# Mutations at a nanobody interface with AMP nucleosidase

Target, bacterial AMP nucleosidase: MSVVITVFGSGRVREEDALYRGAMRFGQLLGAAGFGIATGGYSGVMEAVLRGAALYPVRRIGVVTAALSARPANPYVDELVTVHSYIERLQKLVEIGVAYILFPGGTGTLLELFAVWALRERNLLPDKPIICVGQGWQPLLQAVVEAFPEAGASRHLVRVVETPEQAFEELRQAMRRLGWTGEGARTSETLNPSKGLDDEGTMA

Starting nanobody, numbered sequentially along the chain: QVQLVESGGGLVQPRGSLRLSCAASGFTIDNGVMSWYRQAPGKEREMVSTIIILHDVKNYSDSVKGRFTISRDNAKNTVYLHMNSLKPEDTAVYYCNAPYDLDPPWGQGTQVTVSS

In silico complex, binder last:
Amino acid sequence: MSVVITVFGSGRVREEDALYRGAMRFGQLLGAAGFGIATGGYSGVMEAVLRGAALYPVRRIGVVTAALSARPANPYVDELVTVHSYIERLQKLVEIGVAYILFPGGTGTLLELFAVWALRERNLLPDKPIICVGQGWQPLLQAVVEAFPEAGASRHLVRVVETPEQAFEELRQAMRRLGWTGEGARTSETLNPSKGLDDEGTMA
Amino acid sequence: QVQLVESGGGLVQPRGSLRLSCAASGFTIDNGVMSWYRQAPGKEREMVSTIIILHDVKNYSDSVKGRFTISRDNAKNTVYLHMNSLKPEDTAVYYCNAPYDLDPPWGQGTQVTVSS
């Protein structure tokens, strides 16, 4: 049973942009580690992260609604979830993921951040990690807390990192603290050294 | 100018062992994601194993868990697939891959044949 990570971000970046390539890199890391991915199913970061995971046998979920766009889901979606409203789409994305990774984006991405932040603050979600990745997040969150000091009491619920690799490490550490191994525990009873080589992989 | 060169394939008896090598050039594997895939005749290419080298995170398909181990030697810029308890179903061309840009090419691979 694969664990699913919800990823949010800009719907407008193109494959030439650094943000698109960073999201694609993050998708590669998630896919290689065996994590499924849920996104809003359209373009930009939503496409890039699924594209990065497409070579790996993991779930690539797109949650879409005609209320937002009549366009088809991006071609890297392999499991389509259709809902009837914009808010229902957000709700489904929040429900599917055990963690939330946010790349830079527009007001839709900000809505997604504040939704999971507020729900965690009020104990309406389990301790699901919230990790913002990339430029712009730190000064934005600083400005939010300065303008609205009540947000400061729960600011620690949102982690900010700069790179996809840092986001992956932060995710791994958070998942371990919550009791998810992330690695196949099983292989087992695999200490059969047919060639006498050290086994670096599976749990011995 | 990125190249991945697979080697170490051959003919082996059931329950036998092989070690495949993937030598990388044009980039260092130190922070990379390296993977092994295989393609049996008439089947689509499938993932066998991956390693996220910086974090030493390894993953295996269900069909090879407990029998195959992925490893690396950063000094030789090389990734290995140690295959034990081989079965006729493991017969395939094995490819390594390092997805780092939009559409990296596949090499020629190395043939593994498990007789039966």
């Amino acid at each position: 049973m694969s664990v699913v990570i919800t990823v949010f971000g800009s719907g407008r970046v193109r494959e030439e942009d650094a943000l698109y390539r960073g999201a694609m890199r993050f998708g590669q890391l998630l896919g290689a580690a065996g994590f499924g991915i849920a996104t809003g199913g359209y373009s930009g970061v939503m496409e890039a992260v699924l594209r990065g995971a497409a070579l790996y046998p993991v779930r690539r979920i797109g949650v879409v609604t005609a209320a937002l766009s009549a366009r088809p889901a991006n071609p890297y979606v392999d499991e389509l979830v259709t809902v009837h409203s914009y808010i229902e789409r957000l709700q489904k994305l929040v429900e599917i993921g055990v963690a939330y990774i946010l790349f830079p984006g527009g007001t839709g991405t900000l809505l997604e951040l504040f939704a999971v932040w507020a729900l965690r603050e009020r104990n309406l979600l389990p301790d699901k990690p919230i990790i913002c990745v990339g430029q712009g997040w730190q000064p934005l969150l600083q400005a939010v807390v300065e303008a609205f000091p009540e947000a400061g009491a729960s600011r620690h619920l949102v982690r900010v990192v700069e790179t996809p690799e840092q986001a992956f490490e932060e995710l791994r550490q958070a998942m371990r603290r919550l009791g998810w191994t992330g690695e196949g525990a099983r292989t087992s009873e695999t200490l059969n050294p047919s060639k006498g080589l050290d086994d670096e992989g599976t749990m011995a | 100018q990125v190249q991945l060169v697979e080697s170490g394939g051959g003919l082996v008896q059931p329950r036998g062992s092989l070690r495949l090598s993937c030598a990388a050039s044009g980039f260092t594997i130190d922070n990379g994601v390296m993977s092994w895939y295989r393609q049996a005749p008439g089947k689509e290419r499938e993932m066998v194993s991956t390693i996220i080298i910086l974090h030493d995170v390894k993953n295996y398909s269900d069909s090879v868990k407990g029998r195959f181990t992925i490893s690396r030697d950063n000094a030789k810029n090389t990734v290995y697939l140690h295959m034990n308890s081989l079965k006729p179903e493991d017969t395939a061309v094995y490819y390594c891959n390092a997805p780092y840009d939009l559409d990296p090419p596949w090499g020629q691979g190395t043939q593994v044949t498990v007789s039966s």

All structures and binding outcomes here were predicted by computer, not measured.

## CDR2 and CDR3 contacts

The first variant, T50I + H55Y + Y100S, had reduced predicted binding, so the starting design remained the running best. In CDR2, Ile50 kept the packing of Thr50 against target Ala32 and Tyr56 but lacked the hydroxyl to hydrogen-bond with the Ala32 backbone. Tyr55, like His55, lay against target Phe168 and Glu169, and added a hydrogen bond to the Glu165 backbone. In CDR3, Ser100 reached target Leu55, whereas Tyr100 had no stable partner. The binder shifted, separating its Tyr37 side chain from target Leu55 and its Leu102 from target Glu15. Together, these losses may have outweighed the gains.

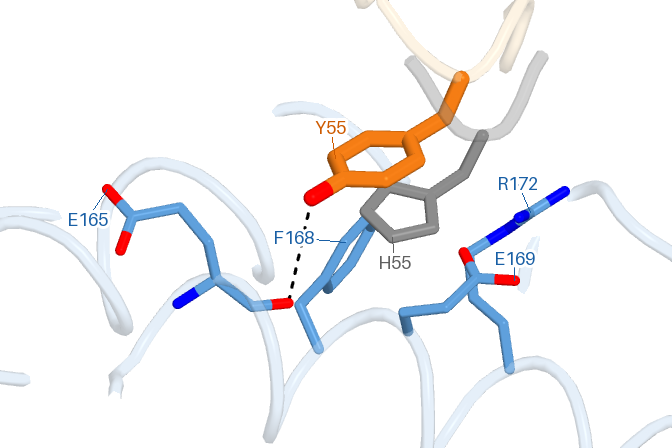
H55Y with target Glu165, Phe168, Glu169 and Arg172, showing the old side chain in gray, the new one in orange and target residues in blue. Dashes in these pictures mark polar contacts in a single prediction; some don't hold up in repeat predictions, and the text doesn't count them.

N31E + K58H + L102A left predicted binding essentially unchanged and was not kept. Glu31 in CDR1 preserved the hydrogen bond to target Arg25, which used the binder's backbone. His58 in CDR2 grazed target Leu191, where lysine had made no lasting contact. Ala102 in CDR3 gave up leucine's packing against target Glu15 and Arg51 and its backbone hydrogen bond to Arg51. As the pose moved, binder Pro99 replaced Tyr37 in packing against target Leu55. The original Leu102 contacts therefore appeared dispensable, or were compensated.

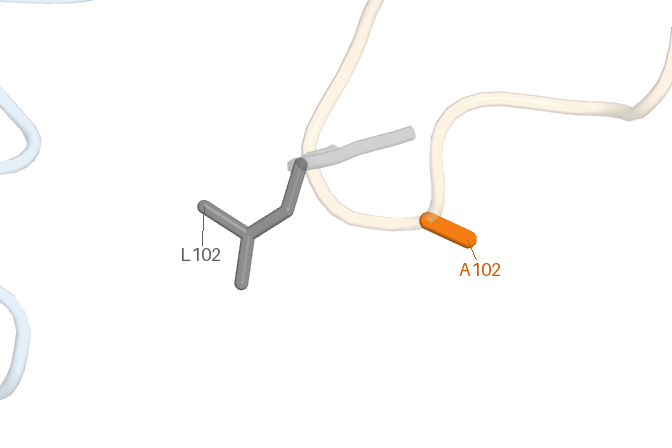
L102A, with the previous binder superimposed on the new pose.

With L102I alone, predicted binding was again about the same, and the starting design stood. The branched isoleucine stayed against target Glu15 but exchanged the Arg51 contacts for packing with Arg21 and Met24, apparently an even trade.

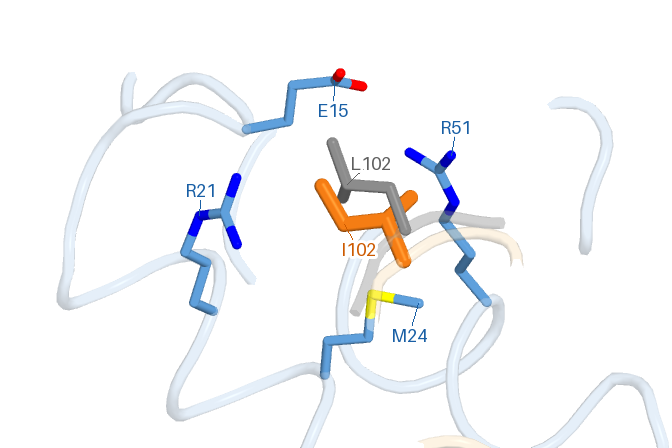
L102I with target Glu15, Arg21, Met24 and Arg51.

## The interface rim and neighboring loop positions

K58Y + N59H was predicted to destabilize the complex greatly and was discarded. In CDR2, Lys58 had lacked a steady partner, and Asn59 had only brushed target Ala32, Ala33 and Gly34. The variant could not be placed reliably on the target. Rings may have been too bulky here, but the sparse original contacts did not explain so large a loss.

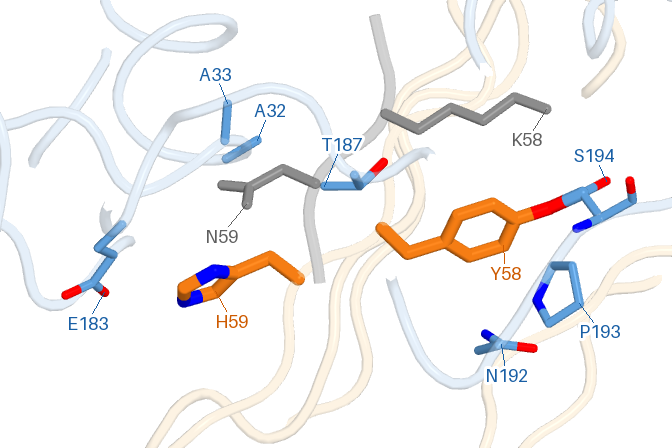
K58Y and N59H with target residues including Ala32, Ala33 and Glu183.

H55R + N97F + L102N also sharply reduced predicted binding and was dropped. Binder His55 had rested against target Phe168 and Glu169, Asn97 in CDR3 had skimmed target Leu55, and Leu102 had met target Glu15 and Arg51. No dependable pose emerged, so the effects of losing a ring at 55, adding bulk at 97 and making 102 polar could not be separated.

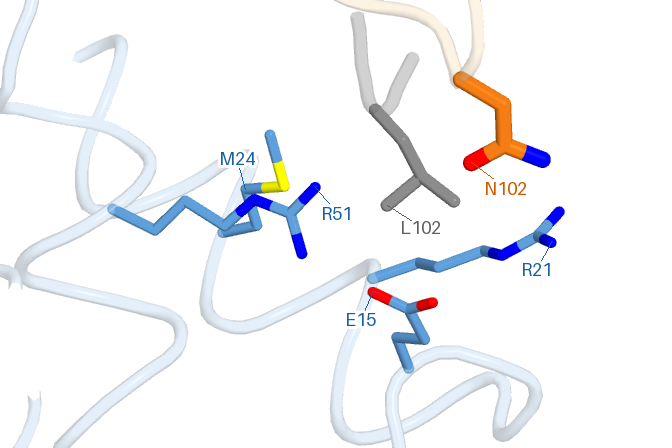
L102N, superimposed on the earlier pose, with target Glu15, Arg21, Met24 and Arg51.

For N31E + S35E, both in CDR1, predicted binding fell far below that of the starting design, which was retained. Asn31 had bonded through its backbone to target Arg25, and Ser35 had lightly touched target Tyr56. The new arrangement was uncertain. Because N31E had been tolerated in an earlier combination, suspicion fell on Glu35, a long, charged side chain in a site that may have had little room or water for it.

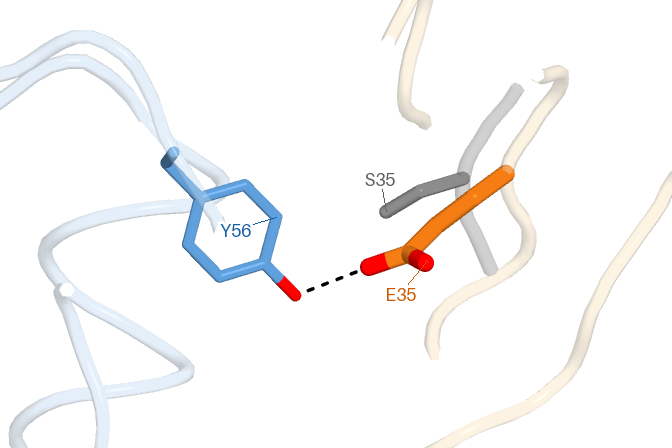
S35E with target Tyr56.

V33T + D101F + L102V strongly destabilized the predicted complex and was rejected. Val33 in CDR1 had lain at the edge of contact with target Arg25, Leu29, Ala32 and Tyr56, as had Asp101 in CDR3 with target Arg21, Met24 and Gln28. The mutations put a hydroxyl near a largely nonpolar patch, removed a negative charge near an arginine and shortened residue 102. Without a credible pose, none could be singled out.

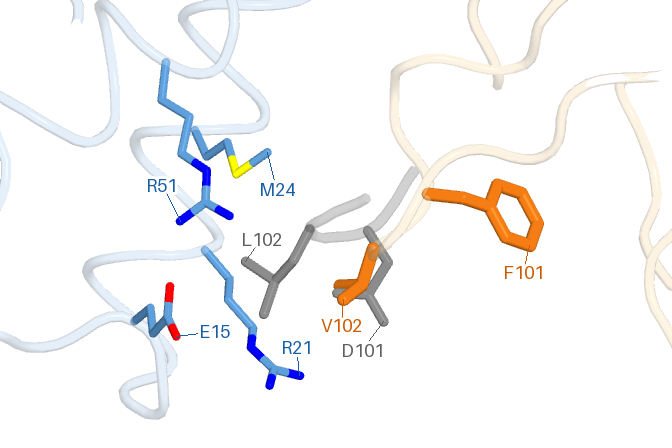
D101F and L102V, overlaid on the earlier pose, with target Glu15, Arg21, Met24 and Arg51.

H55R + K58S + Y100I greatly reduced predicted binding, leaving the running best as it was. Of the replaced binder residues, only His55 had made steady contacts, with target Phe168 and Glu169. Like the earlier variant containing H55R, this one had no reliable placement. That suggested a flexible, charged arginine was a poor substitute for a ring beside target Phe168, despite the nearby glutamates, although H55R was never tested alone.

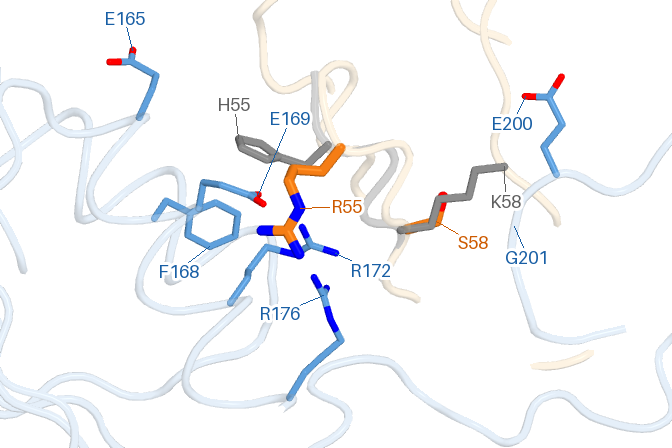
H55R and K58S, overlaid on the earlier pose, with target residues including Glu165, Phe168, Glu169 and Arg172.

## The surfaces around target Leu55 and Phe168

P104T improved predicted binding and became the running best. Pro104 in CDR3 had made no stable contact, whereas Thr104 packed against target Leu55. The pose shifted, and binder Tyr37 lost its packing with that leucine, while Thr50 lost its hydrogen bond to target Ala32 and its contact with target Tyr56. The gain belonged to this single mutation, and may have reflected a backbone freed from the proline ring as much as the new contact.

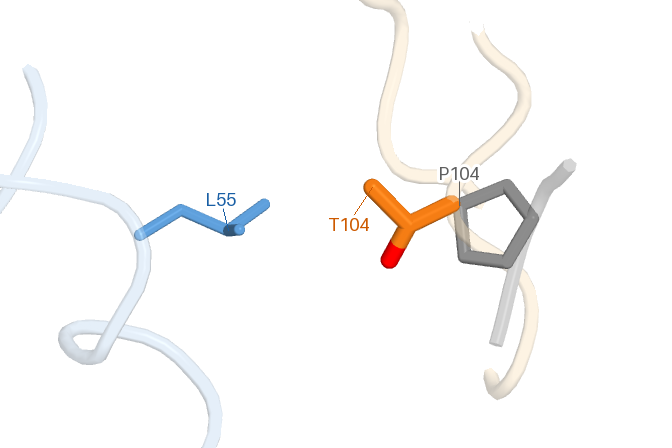
P104T with target Leu55.

Added to that design, H55F + P99F + L102I was predicted to stabilize the complex further, and all three mutations were carried forward. Phe55 kept histidine's contacts with target Phe168 and Glu169 and extended to Glu165. Phe99 retained the backbone hydrogen bond to target Gln28 and the Leu55 contact, while also covering Gln28, Gly52 and Tyr56. Ile102 added target Arg21 to the Met24 contact made by leucine, and binder Val33 settled against target Ala32 and Tyr56. Broader nonpolar packing by the phenylalanines was a plausible cause, though neither was isolated.

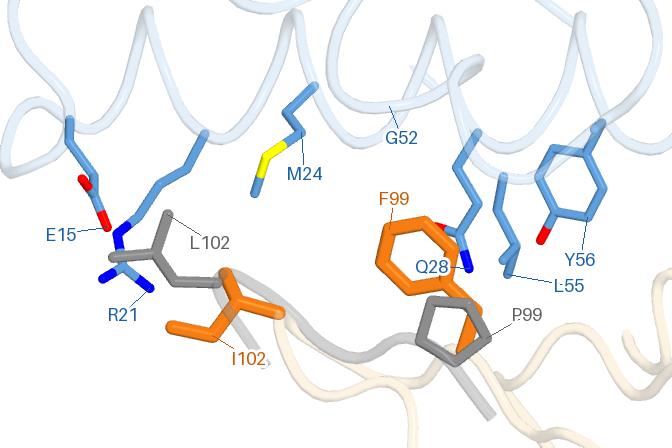
P99F and L102I with target residues including Arg21, Met24, Gln28, Gly52, Leu55 and Tyr56.

## CDR1, CDR2 and CDR3 along the target helices

V33W + I52F + F55N caused a large reduction in predicted binding and was not adopted. Val33 had fitted against target Gln28, Ala32 and Tyr56, and Ile52 in CDR2 among target Leu29, Ala32, Ala33 and Phe168. No trustworthy pose was found. Larger rings may have crowded these sites, while Asn55 removed the aromatic surface that had faced target Phe168.

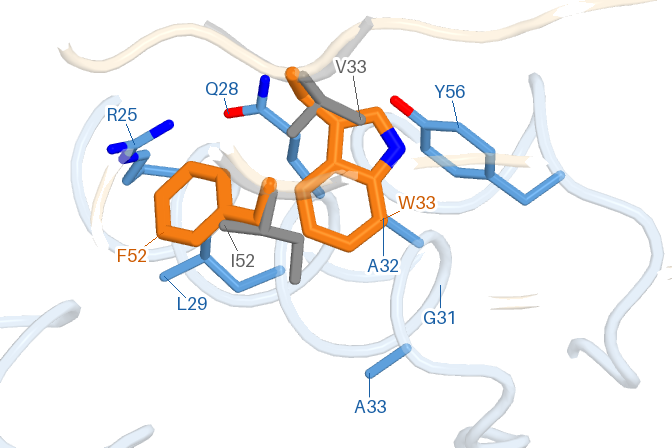
V33W and I52F, superimposed on the earlier pose, with target residues including Gln28, Leu29, Ala32, Ala33 and Tyr56.

With G32A + K58T, predicted binding improved, giving a new running best. Neither binder position 32 in CDR1 nor 58 in CDR2 made steady target contact before or after, so direct contacts did not explain the gain. Alanine restricts the backbone more than glycine and threonine favors extended strands, so the binder's own shape may have been steadied.

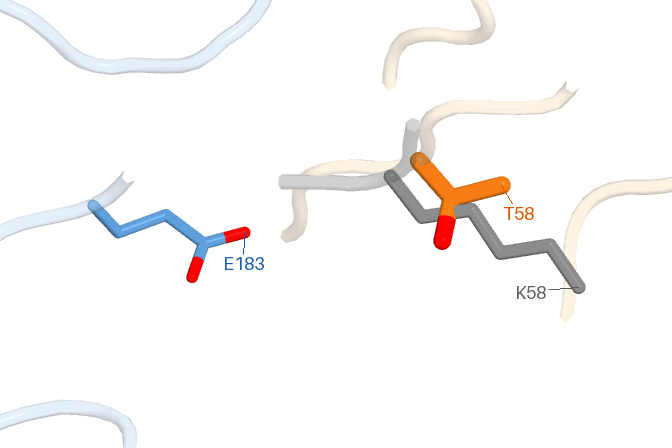
K58T with target Glu183.

N31Y + I52F + D101M was predicted to destabilize the complex severely and was set aside. In the running best, Asn31 bonded through its backbone to target Arg25, Ile52 nestled against target Leu29, Ala32 and Phe168, and Asp101 formed a salt bridge with target Arg21. The variant's pose was unresolved, but methionine could not have kept that charge pair. The recurrence of I52F in a much poorer variant also hinted at limited room there.

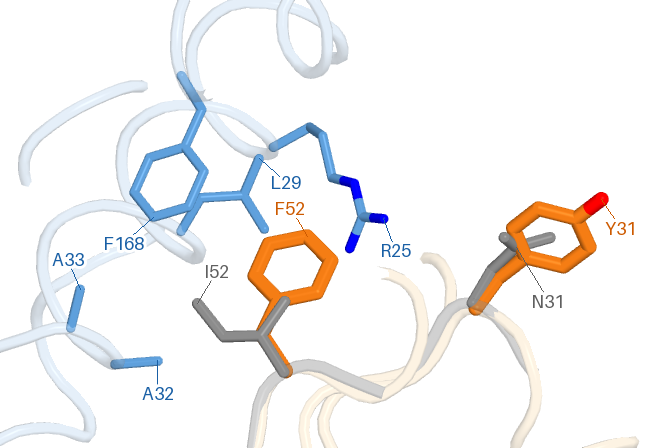
N31Y and I52F, overlaid on the earlier pose, with target Arg25, Leu29, Ala32, Ala33 and Phe168.

I52R + N59H + I102R likewise reduced predicted binding steeply and was not retained. Arginines replaced Ile52 on its hydrophobic patch and Ile102 beside target Arg21 and Met24, while Asn59 had only grazed target Ala32, Ala33, Gly34 and Glu183. No convincing complex was obtained. Burial of charge at 52 and repulsion from target Arg21 were possible causes, as was N59H, shared with an earlier large loss.

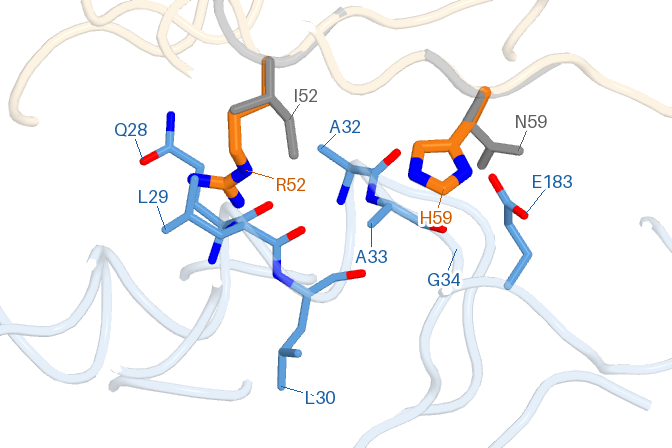
I52R and N59H, superimposed on the earlier pose, with target residues including Leu29, Ala32, Ala33, Gly34 and Glu183.

A32G + I102L + T104P, which restored three starting residues, greatly reduced predicted binding, and the running best was kept. Binder residue 32 still had no steady contact, and Leu102 met target Arg21 and Met24 as isoleucine had. Pro104 packed against target Leu55, which Thr104 by then only brushed, so that contact alone was unlikely to explain threonine's earlier benefit. The clearest loss was indirect: binder Val33 no longer packed against target Gln28, Ala32 or Tyr56. One or more of the replaced residues may have helped position it.

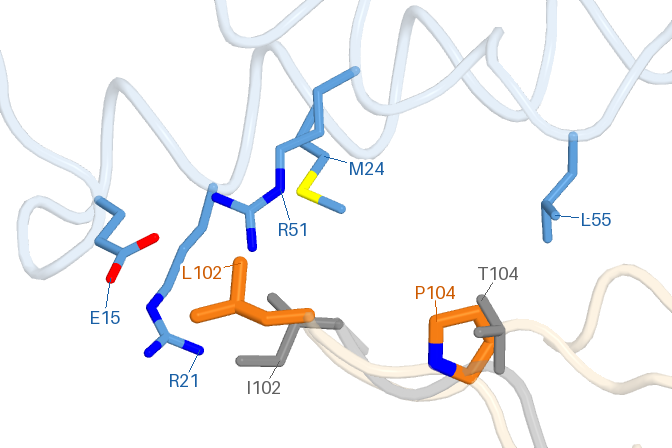
I102L and T104P with target Glu15, Arg21, Met24, Arg51 and Leu55.

## The interface as a whole

The best design carried G32A + H55F + K58T + P99F + L102I + P104T. Its predicted binding was far better than that of the starting design, and its interface was modelled with confidence.

Final sequence: QVQLVESGGGLVQPRGSLRLSCAASGFTIDNAVMSWYRQAPGKEREMVSTIIILFDVTNYSDSVKGRFTISRDNAKNTVYLHMNSLKPEDTAVYYCNAFYDIDTPWGQGTQVTVSS

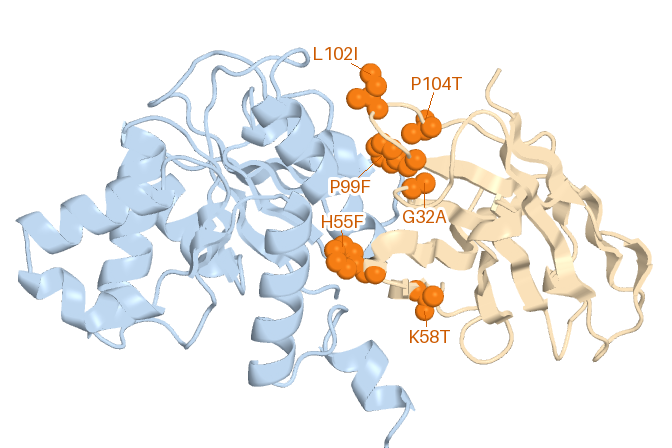
The final complex, with the target in pale blue, the binder in pale orange and side chains that differ from the start as orange spheres.

The predictions favored a largely nonpolar binder surface laid across the target's helices. Compact aliphatic side chains suited its center, with Val33 against target Gln28, Ala32 and Tyr56, and Ile52 against target Leu29, Ala32 and Phe168. Aromatic rings suited the flanking sites, with Phe55 on target Glu165, Phe168 and Glu169, and Phe99 on target Gln28, Gly52 and Tyr56. Binder Met47, Leu54, Val57, Ile102 and Trp106 extended the packing. Polar links came from the Asp101 salt bridge to target Arg21, the backbones of binder residues 31 and 99, and hydrogen bonds from Tyr37 and Thr50 to the target backbone.

The predictions also favored binder Thr104 and the pair Ala32 and Thr58, despite little direct contact. They disfavored variants with added bulk at binder positions 33, 52 or 59, charge at 35 or 52, no ring at 55, or no acid at 101, although each of these cautions rested on mutations made in combination.